The target is an FHA domain-containing protein from an unclassified Microbacterium, and the sequence shown may be just one domain of it. Its binding site combines polar, charged loops with neighbouring strands that offer some hydrophobic surface.

Target sequence: MPAFRTDDGTVTPVDRIGYIGRRPSAPDEHPDALLVTVPDEDRSVSRSHGRFGVTNAQLWYEDLGSGNGSILELPDGRSTTLTPHQRVSLPTGSQLIIGSHTVQIVEHRG

Starting binder sequence: GLSEAALASYKTEIRPYWREFYDFKQELRENGASEELLKRFRDYRKRFAEEMKDKMAALEANAGNAKARSLLLIAQRLQRNIEDLERKIKEALQ

Here is the predicted structure of the unmutated complex.
């Protein structure tokens, strides 16, 4: 299944909707949401920077109007700044760059 | 090429610039623009440009390394954010 690998090496398998940020929180409609906390020493990541999930076995991500934006680097090295509030697919081997932090998109076999 | 230690050092060296950028955003939001804010922000921009010039060039020269590519994108994003904020401060002073 798809997973995030954060800068500290932590791997978070994604099997449901989640939120990533400096201090993410689960909304009432998704009380079981995955929460991926990115350390906040440099203040480059918004509290609720983005959300993610899996639809048809494909990991997706949506920037929630973060202060510093999100960048997707595809496996071939091409990159793009993501449009806020628009879902994009995150292929395995991609990197998601939020503020000064990198999140790798990996395949996890549990 | 760039060593893992050099890449880690570059990441550590850029973090204070991200924090200082956040502090300028907060000052503009809370206190509004001033000529003094603009001058301090321009000095900050110059310090960032001077320190990061050779590091960004080294990262570009090492684009085969995924960590070098990510660090370059991180530095370039802050560079664009700095340019955008300076423009906002100038506009607020009109």
């Amino acid at each position: 299944m798809p997973a995030f690998r954060t800068d500290d090496g932590t791997v978070t398998p994604v099997d449901r909707i989640g939120y990533i940020g400096r201090r993410p929180s689960a909304p009432d409609e998704h009380p079981d949401a995955l929460l991926v906390t990115v350390p906040d020493e440099d203040r480059s990541v918004s509290r609720s920077h983005g959300r993610f999930g899996v639809t048809n076995a494909q990991l997706w991500y949506e920037d929630l109007g973060s202060g510093n934006g999100s960048i997707l680097e595809l496996p071939d090295g091409r990159s793009t700044t993501l449009t806020p509030h628009q879902r994009v697919s995150l292929p395995t081997g991609s990197q998601l760059i939020i503020g000064s932090h990198t999140v790798q998109i990996v395949e996890h076999r549990g | 090429g760039l060593s893992e230690a050099a890449l880690a050092s570059y990441k550590t060296e850029i973090r204070p610039y991200w924090r200082e950028f956040y502090d300028f955003k907060q000052e503009l939001r809370e206190n509004g623009a001033s000529e003094e804010l603009l001058k301090r922000f321009r000095d900050y921009r110059k310090r960032f440009a001077e320190e990061m010039k050779d590091k960004m060039a080294a990262l570009e020269a090492n684009a085969g390394n995924a960590k070098a590519r990510s660090l370059l994108l991180i530095a370039q994003r802050l560079q664009r954010n700095i340019e955008d904020l300076e423009r906002k401060i100038k506009e607020a002073l009109q």

This 94-residue minibinder meets the loops with helix 1 and reaches the strands with helix 3. All structures and binding effects described here are computed, not measured. Each step mutates the current lead, initially the starting binder, and is judged against it.

## Step 1: positions 15 and 73

Arg15Phe + Leu73Arg ranks far lower and is discarded. In the starting binder, Arg15 lies against target Asp42, while Leu73 rests on target Glu73, Ser79 and Ile97. The variant cannot be placed reliably on the target. Removing a positive charge beside an aspartate and bringing one to an isoleucine could both be costly, but their effects are not separated.

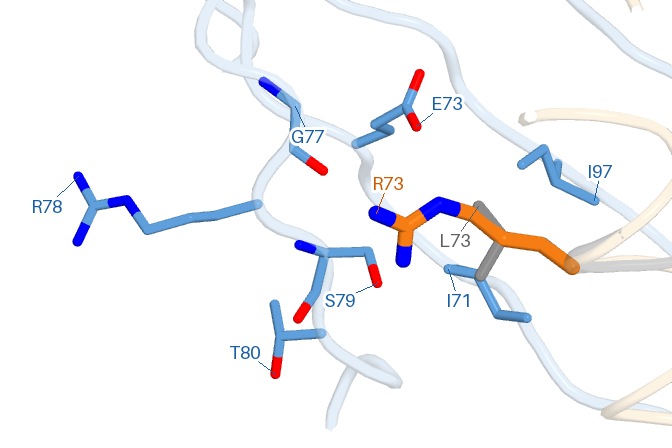
Leu73Arg, overlaid on the earlier pose near target Glu73, Ser79 and Ile97, with the old side chain gray, the new one orange and target residues blue. Throughout, dashed lines are the polar contacts of just the one model drawn; some don't hold up in repeat predictions, and the text doesn't count them.

## Step 2: position 11

With Lys11Glu, the modelled interaction gets stronger, and the variant becomes the current lead. This helix 1 mutation replaces a salt bridge to target Asp7 with two negative charges close together, which alone would seem unfavorable. The benefit may arise elsewhere: binder Arg15 now pairs with Asp7 and hydrogen-bonds to target Ser100. The hydrogen bond to target Gln95 also passes from binder Ser70 to the backbone of binder Ala66.

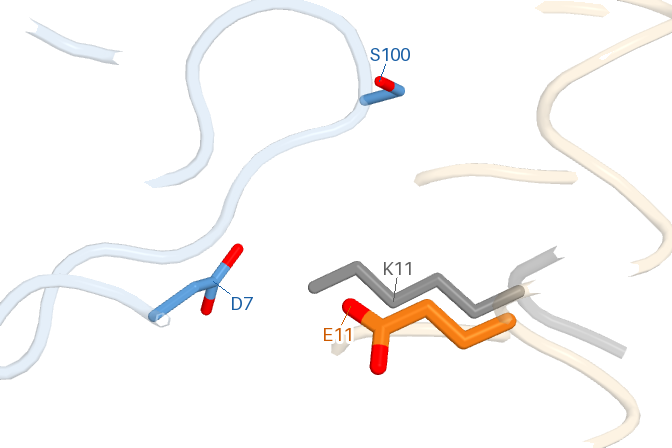
Lys11Glu with target Asp7 and Ser100.

## Step 3: position 15

Arg15Gln is expected to hurt badly and is not kept. The binder's arginine forms salt bridges with target Asp7 and Asp42 and hydrogen bonds with target Ser100 and His101, whereas the glutamine variant has no dependable pose. Glutamine can donate hydrogen bonds but is shorter and neutral, suggesting that this acidic patch needs charge, reach or both.

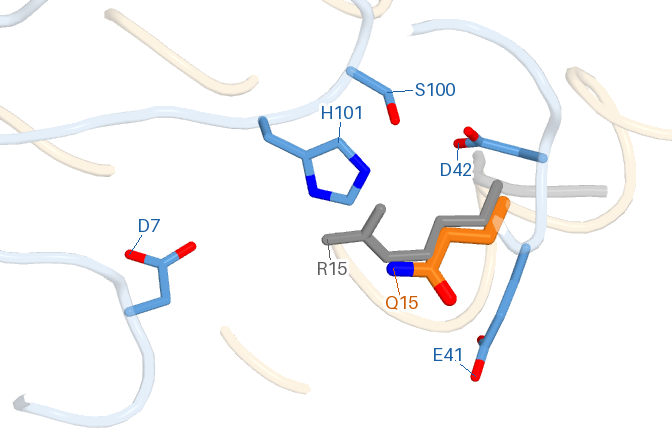
Arg15Gln with target Asp7, Asp42, Ser100 and His101.

## Step 4: positions 19 and 67

Arg19Phe + Lys67Arg is predicted to destabilize the complex severely, so the current lead stays. Binder Arg19, in helix 1, hydrogen-bonds to the backbone of target Glu41 and lies along target Asp42 and Arg43. Binder Lys67, in helix 3, only grazes target Asp7. The variant's placement is uncertain. A phenyl ring cannot form side-chain hydrogen bonds with the loop, although neither mutation can be blamed individually.

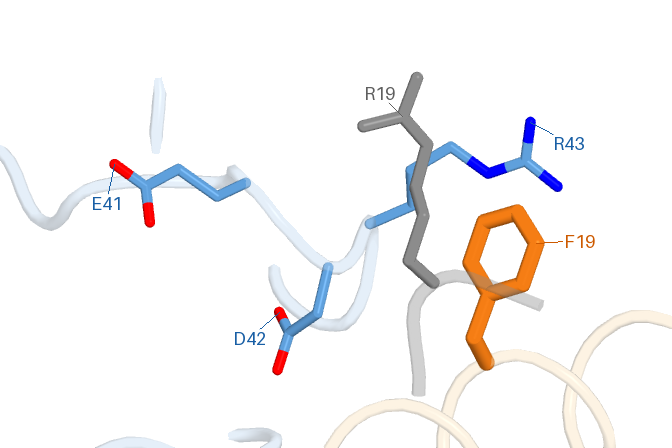
Arg19Phe with target Glu41, Asp42 and Arg43.

## Step 5: position 19

Arg19Asn ranks much lower and is dropped. It removes the binder's positive charge next to target Arg43, yet no convincing complex emerges. The long arginine side chain's contact with the target's Glu41–Arg43 loop may outweigh that repulsion.

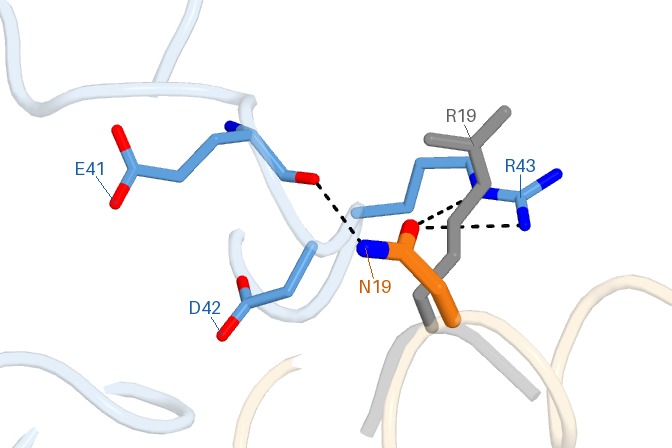
Arg19Asn with target Glu41, Asp42 and Arg43.

## Step 6: positions 15 and 70

Under Arg15Leu + Ser70Asp, the modelled interaction gets far weaker, and both mutations are rejected. Leucine cannot reproduce the salt bridges and hydrogen bonds of binder Arg15, while aspartate adds charge where binder Ser70 touches and hydrogen-bonds to target Thr102. The new contacts cannot be resolved. Losing Arg15 may be enough to explain the result, as in step 3, so the effect of Ser70Asp remains unknown.

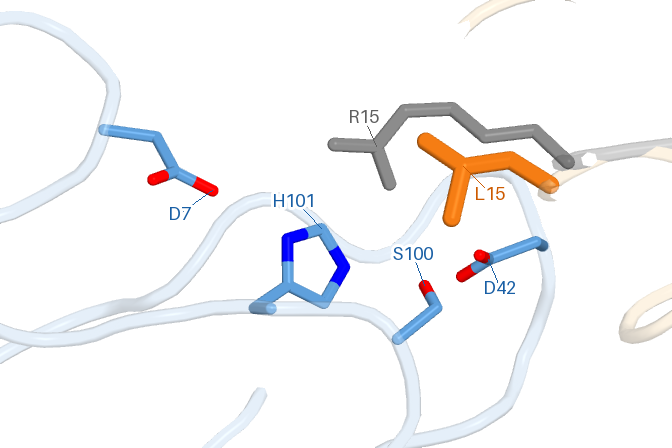
Arg15Leu, overlaid on the earlier pose, with target Asp7, Asp42, Ser100 and His101.

## Step 7: position 18

Trp18Phe is predicted to be helpful and is carried forward. Both rings sit on helix 1 against the same target residues: Asp42, Ser44, Asn68, Gly99 and Ser100. The smaller ring may let the helix settle more comfortably, since binder Arg19 gains a backbone-to-backbone hydrogen bond with target Asp42.

Binder Glu11 no longer sits close to target Asp7. Binder Arg15 gives up both salt bridges and instead rests against Asp42, so those particular pairings are not essential in every model.

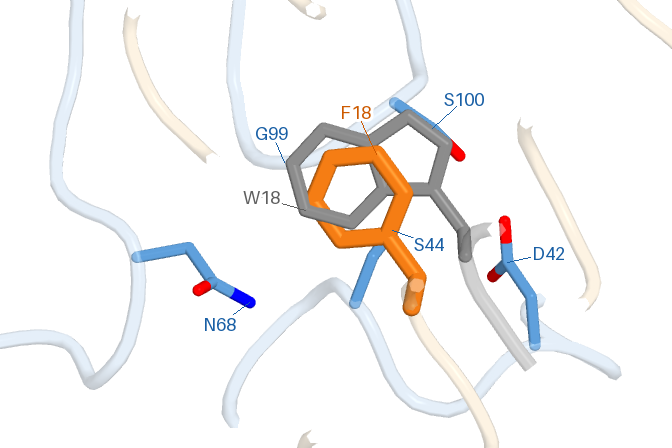
Trp18Phe with target Asp42, Ser44, Asn68, Gly99 and Ser100.

## Step 8: position 18

A large drop in rank follows Phe18Ala, and phenylalanine stays. The binder's ring spans several target loops, touching Ser44, Asn68 and Gly99 among others. Alanine yields no trustworthy pose, probably because its methyl group leaves most of that space empty.

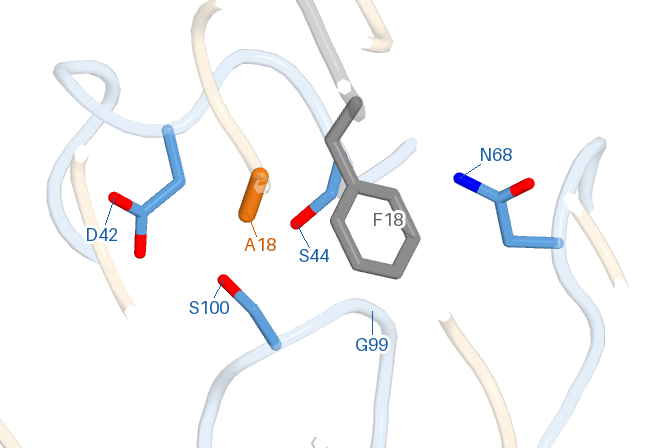
Phe18Ala with target Ser44, Asn68, Gly99 and Ser100.

## Step 9: position 19

Arg19Pro is predicted to be very harmful and is set aside. Binder Arg19 now engages target Asp42 through its backbone and lies against both Asp42 and Arg43, but the proline variant has no well-defined binding mode. Proline removes the long side chain and lacks a backbone NH, so it may also distort helix 1 where it meets the loop.

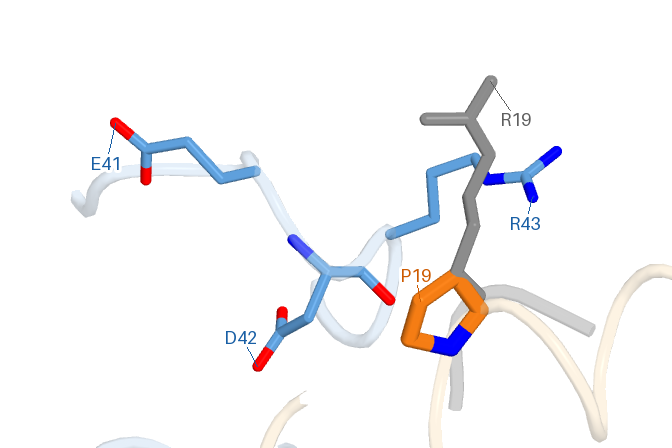
Arg19Pro with target Glu41, Asp42 and Arg43.

## Step 10: position 81

Asn81Glu makes the modelled interaction much weaker, leaving the current lead unchanged. Binder Asn81, in helix 3, hydrogen-bonds to target Asn68; with glutamate, the docking becomes unreliable. An amide can both donate and accept hydrogen bonds, whereas the longer, charged carboxylate only accepts them, which may suit this loop poorly.

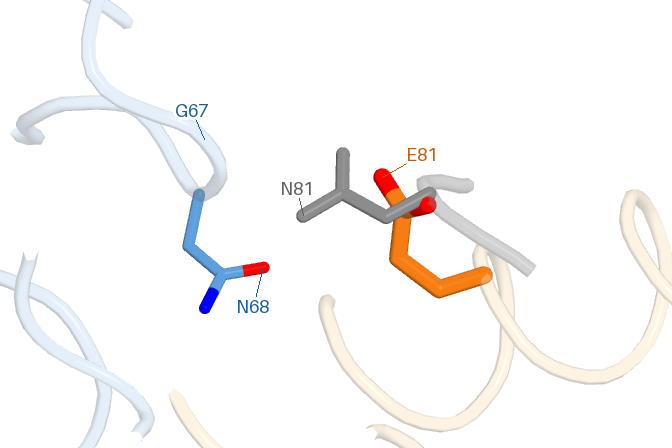
Asn81Glu with target Gly67 and Asn68.

## Step 11: position 18

Phe18Leu ranks far below the current lead and is not retained. The loop contacts of the binder's ring give way to an uncertain pose, even though leucine is also hydrophobic. Taken with the tryptophan and alanine results, this suggests that the surface around target Gly99 and Ser100 prefers a flat aromatic face of moderate size.

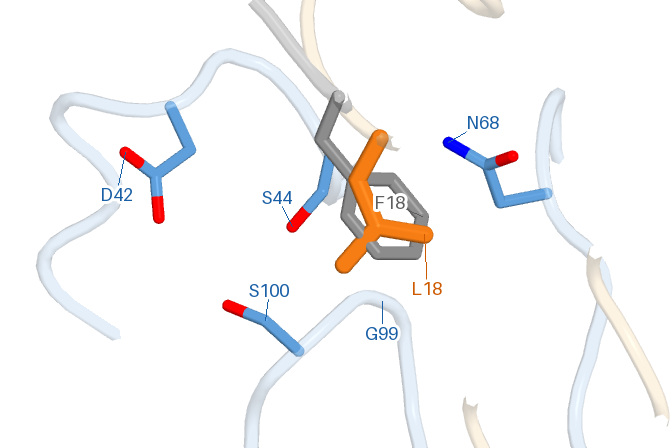
Phe18Leu with target Ser44, Asn68, Gly99 and Ser100.

## Step 12: position 74

Ile74Phe is expected to hurt considerably, so isoleucine remains. Binder Ile74 projects from helix 3 onto target Ile97 and Ser100, and the variant cannot be positioned with confidence. A rigid ring may be too bulky for the space that the compact, branched side chain occupies.

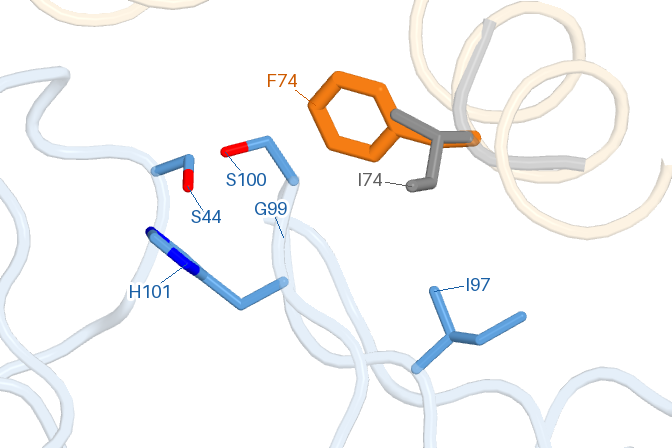
Ile74Phe, overlaid on the earlier pose, with target Ile97, Gly99 and Ser100.

## Step 13: positions 25 and 77

Lys25Arg + Arg77Asn is predicted to stabilize the complex and becomes the current lead. On helix 1, Arg25 lies against target Gly67, which the lysine only brushed. On helix 3, Asn77 preserves the arginine's hydrogen bond to the backbone of target Asn68 and its contact with target Ile71, using a smaller, neutral side chain.

Binder Ser70 also regains its hydrogen bond to target Gln95, and binder Arg80 forms one to target Thr81. Helix 3 may therefore sit better on the strands, but the credit belongs to the pair of mutations.

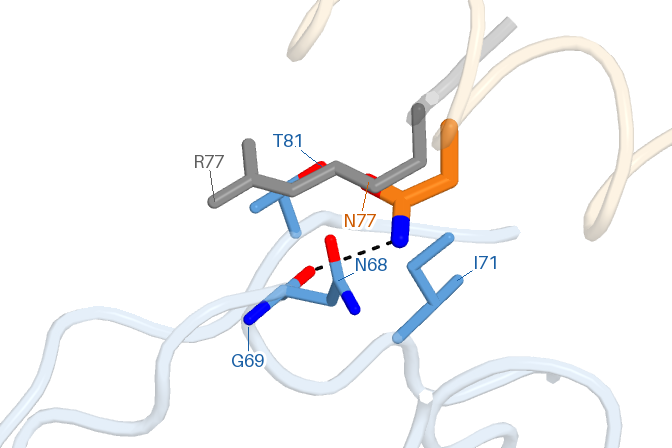
Arg77Asn with target Asn68, Ile71 and Thr81.

## Step 14: position 73

For Leu73Tyr, the modelled interaction is far weaker, and the mutation is declined. Binder Leu73 covers target Glu73, Ser79 and Ile97, while the tyrosine variant finds no credible placement. Leucine's shape probably fits this strand surface better than a longer ring with a polar tip.

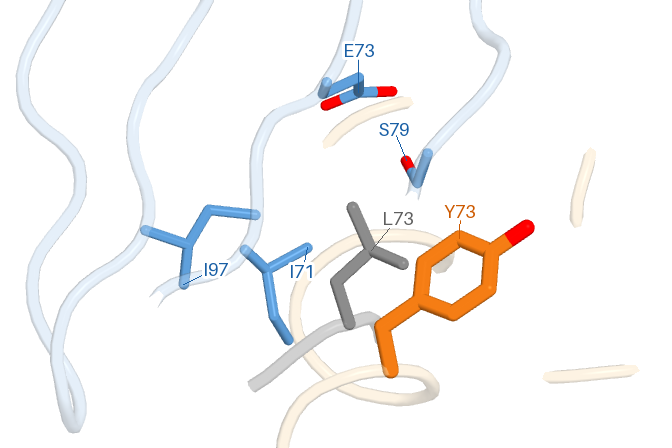
Leu73Tyr with target Glu73, Ser79 and Ile97.

## Step 15: positions 19 and 73

Arg19Gln + Leu73Tyr ranks lower and is not adopted. Binder Gln19 keeps the backbone hydrogen bond with target Asp42 but loses the bond to target Glu41 and the packing along Asp42 and Arg43. Binder Tyr73 touches target Glu73 and Ile97 but no longer Ser79. Both positions thus cover less of the target, which may account for the decline. The contacts do not explain why the pair fares less badly than Leu73Tyr alone.

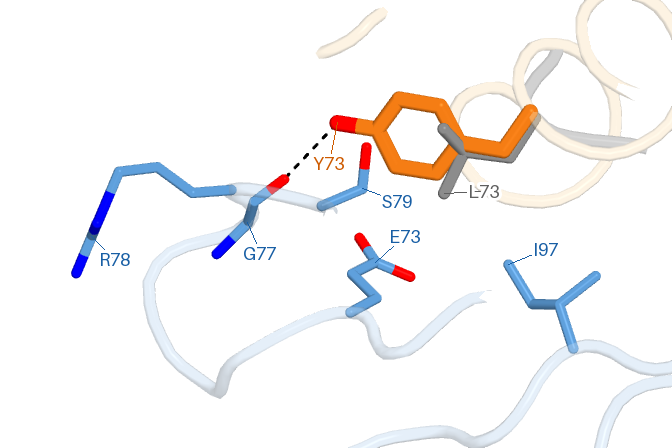
Leu73Tyr with target Glu73, Ser79 and Ile97.

## Step 16: positions 19 and 77

Arg19Asn + Asn77Ala is predicted to be harmful, and the current lead stands. Binder Asn19 keeps the hydrogen bonds to target Glu41 and Asp42 and trades packing on target Arg43 for hydrogen bonds to it, while binder Asp23 gains a salt bridge with Arg43. Binder Ala77, however, loses the bond to target Asn68 and scarcely reaches target Ile71.

That loss may offset the new polar contacts, but Arg19Asn alone ranks much lower in step 5, so alanine cannot take all the blame. On this newer lead, asparagine does reach the loop, suggesting that its fit depends on the surrounding residues.

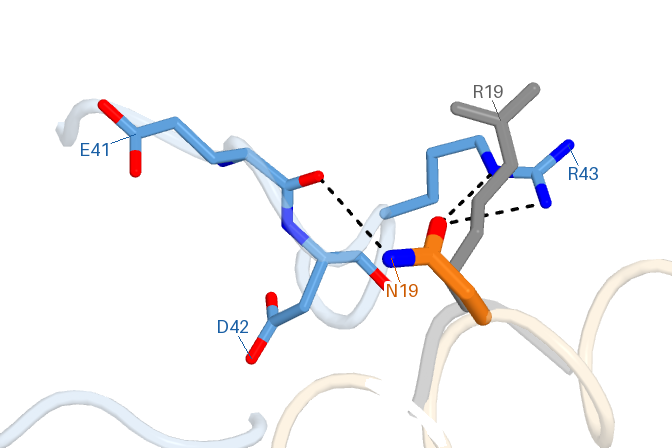
Arg19Asn with target Glu41, Asp42 and Arg43.

## What the predictions favor

The best design is the lead from step 13, carrying Lys11Glu + Trp18Phe + Lys25Arg + Arg77Asn. It ranks far higher than the starting binder, and its interface is predicted with confidence.

Final binder sequence: GLSEAALASYETEIRPYFREFYDFRQELRENGASEELLKRFRDYRKRFAEEMKDKMAALEANAGNAKARSLLLIAQNLQRNIEDLERKIKEALQ

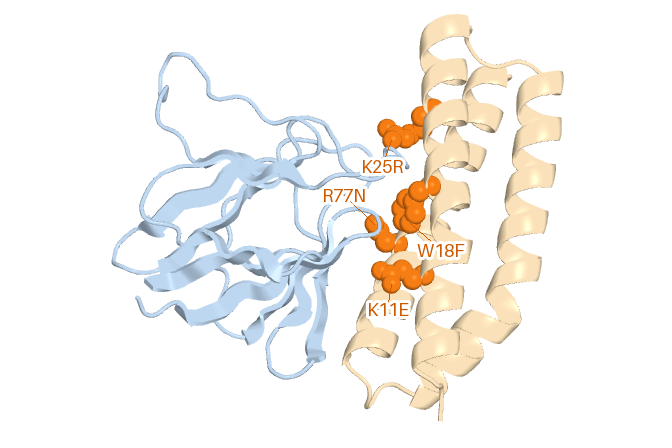
The final complex, with the target pale blue, the binder pale orange and side chains that differ from the start as orange spheres.

On binder helix 1, the predictions favor phenylalanine at 18, seated among target Ser44, Asn68, Gly99 and Ser100. They favor arginine at 15, which in the final model again forms a salt bridge with target Asp42, and arginine at 19, along the target's Glu41–Arg43 loop. Binder Tyr22 adds contact with target Arg43. Glutamate is preferred to lysine at 11, apparently for indirect reasons.

On binder helix 3, they favor branched aliphatic side chains at 73 and 74 over target Ile97, and neutral amides at 77 and 81 to hydrogen-bond with target Asn68. Asn77 is supported only together with Arg25, which meets target Gly67. Binder Arg69, Ser70 and Arg80 supply polar contacts to target Glu73, Gln95 and Thr81, respectively.

The predictions argue against replacing Arg15 or Arg19, putting alanine or leucine at 18, introducing aromatic rings at 73 or 74, and placing glutamate at 81.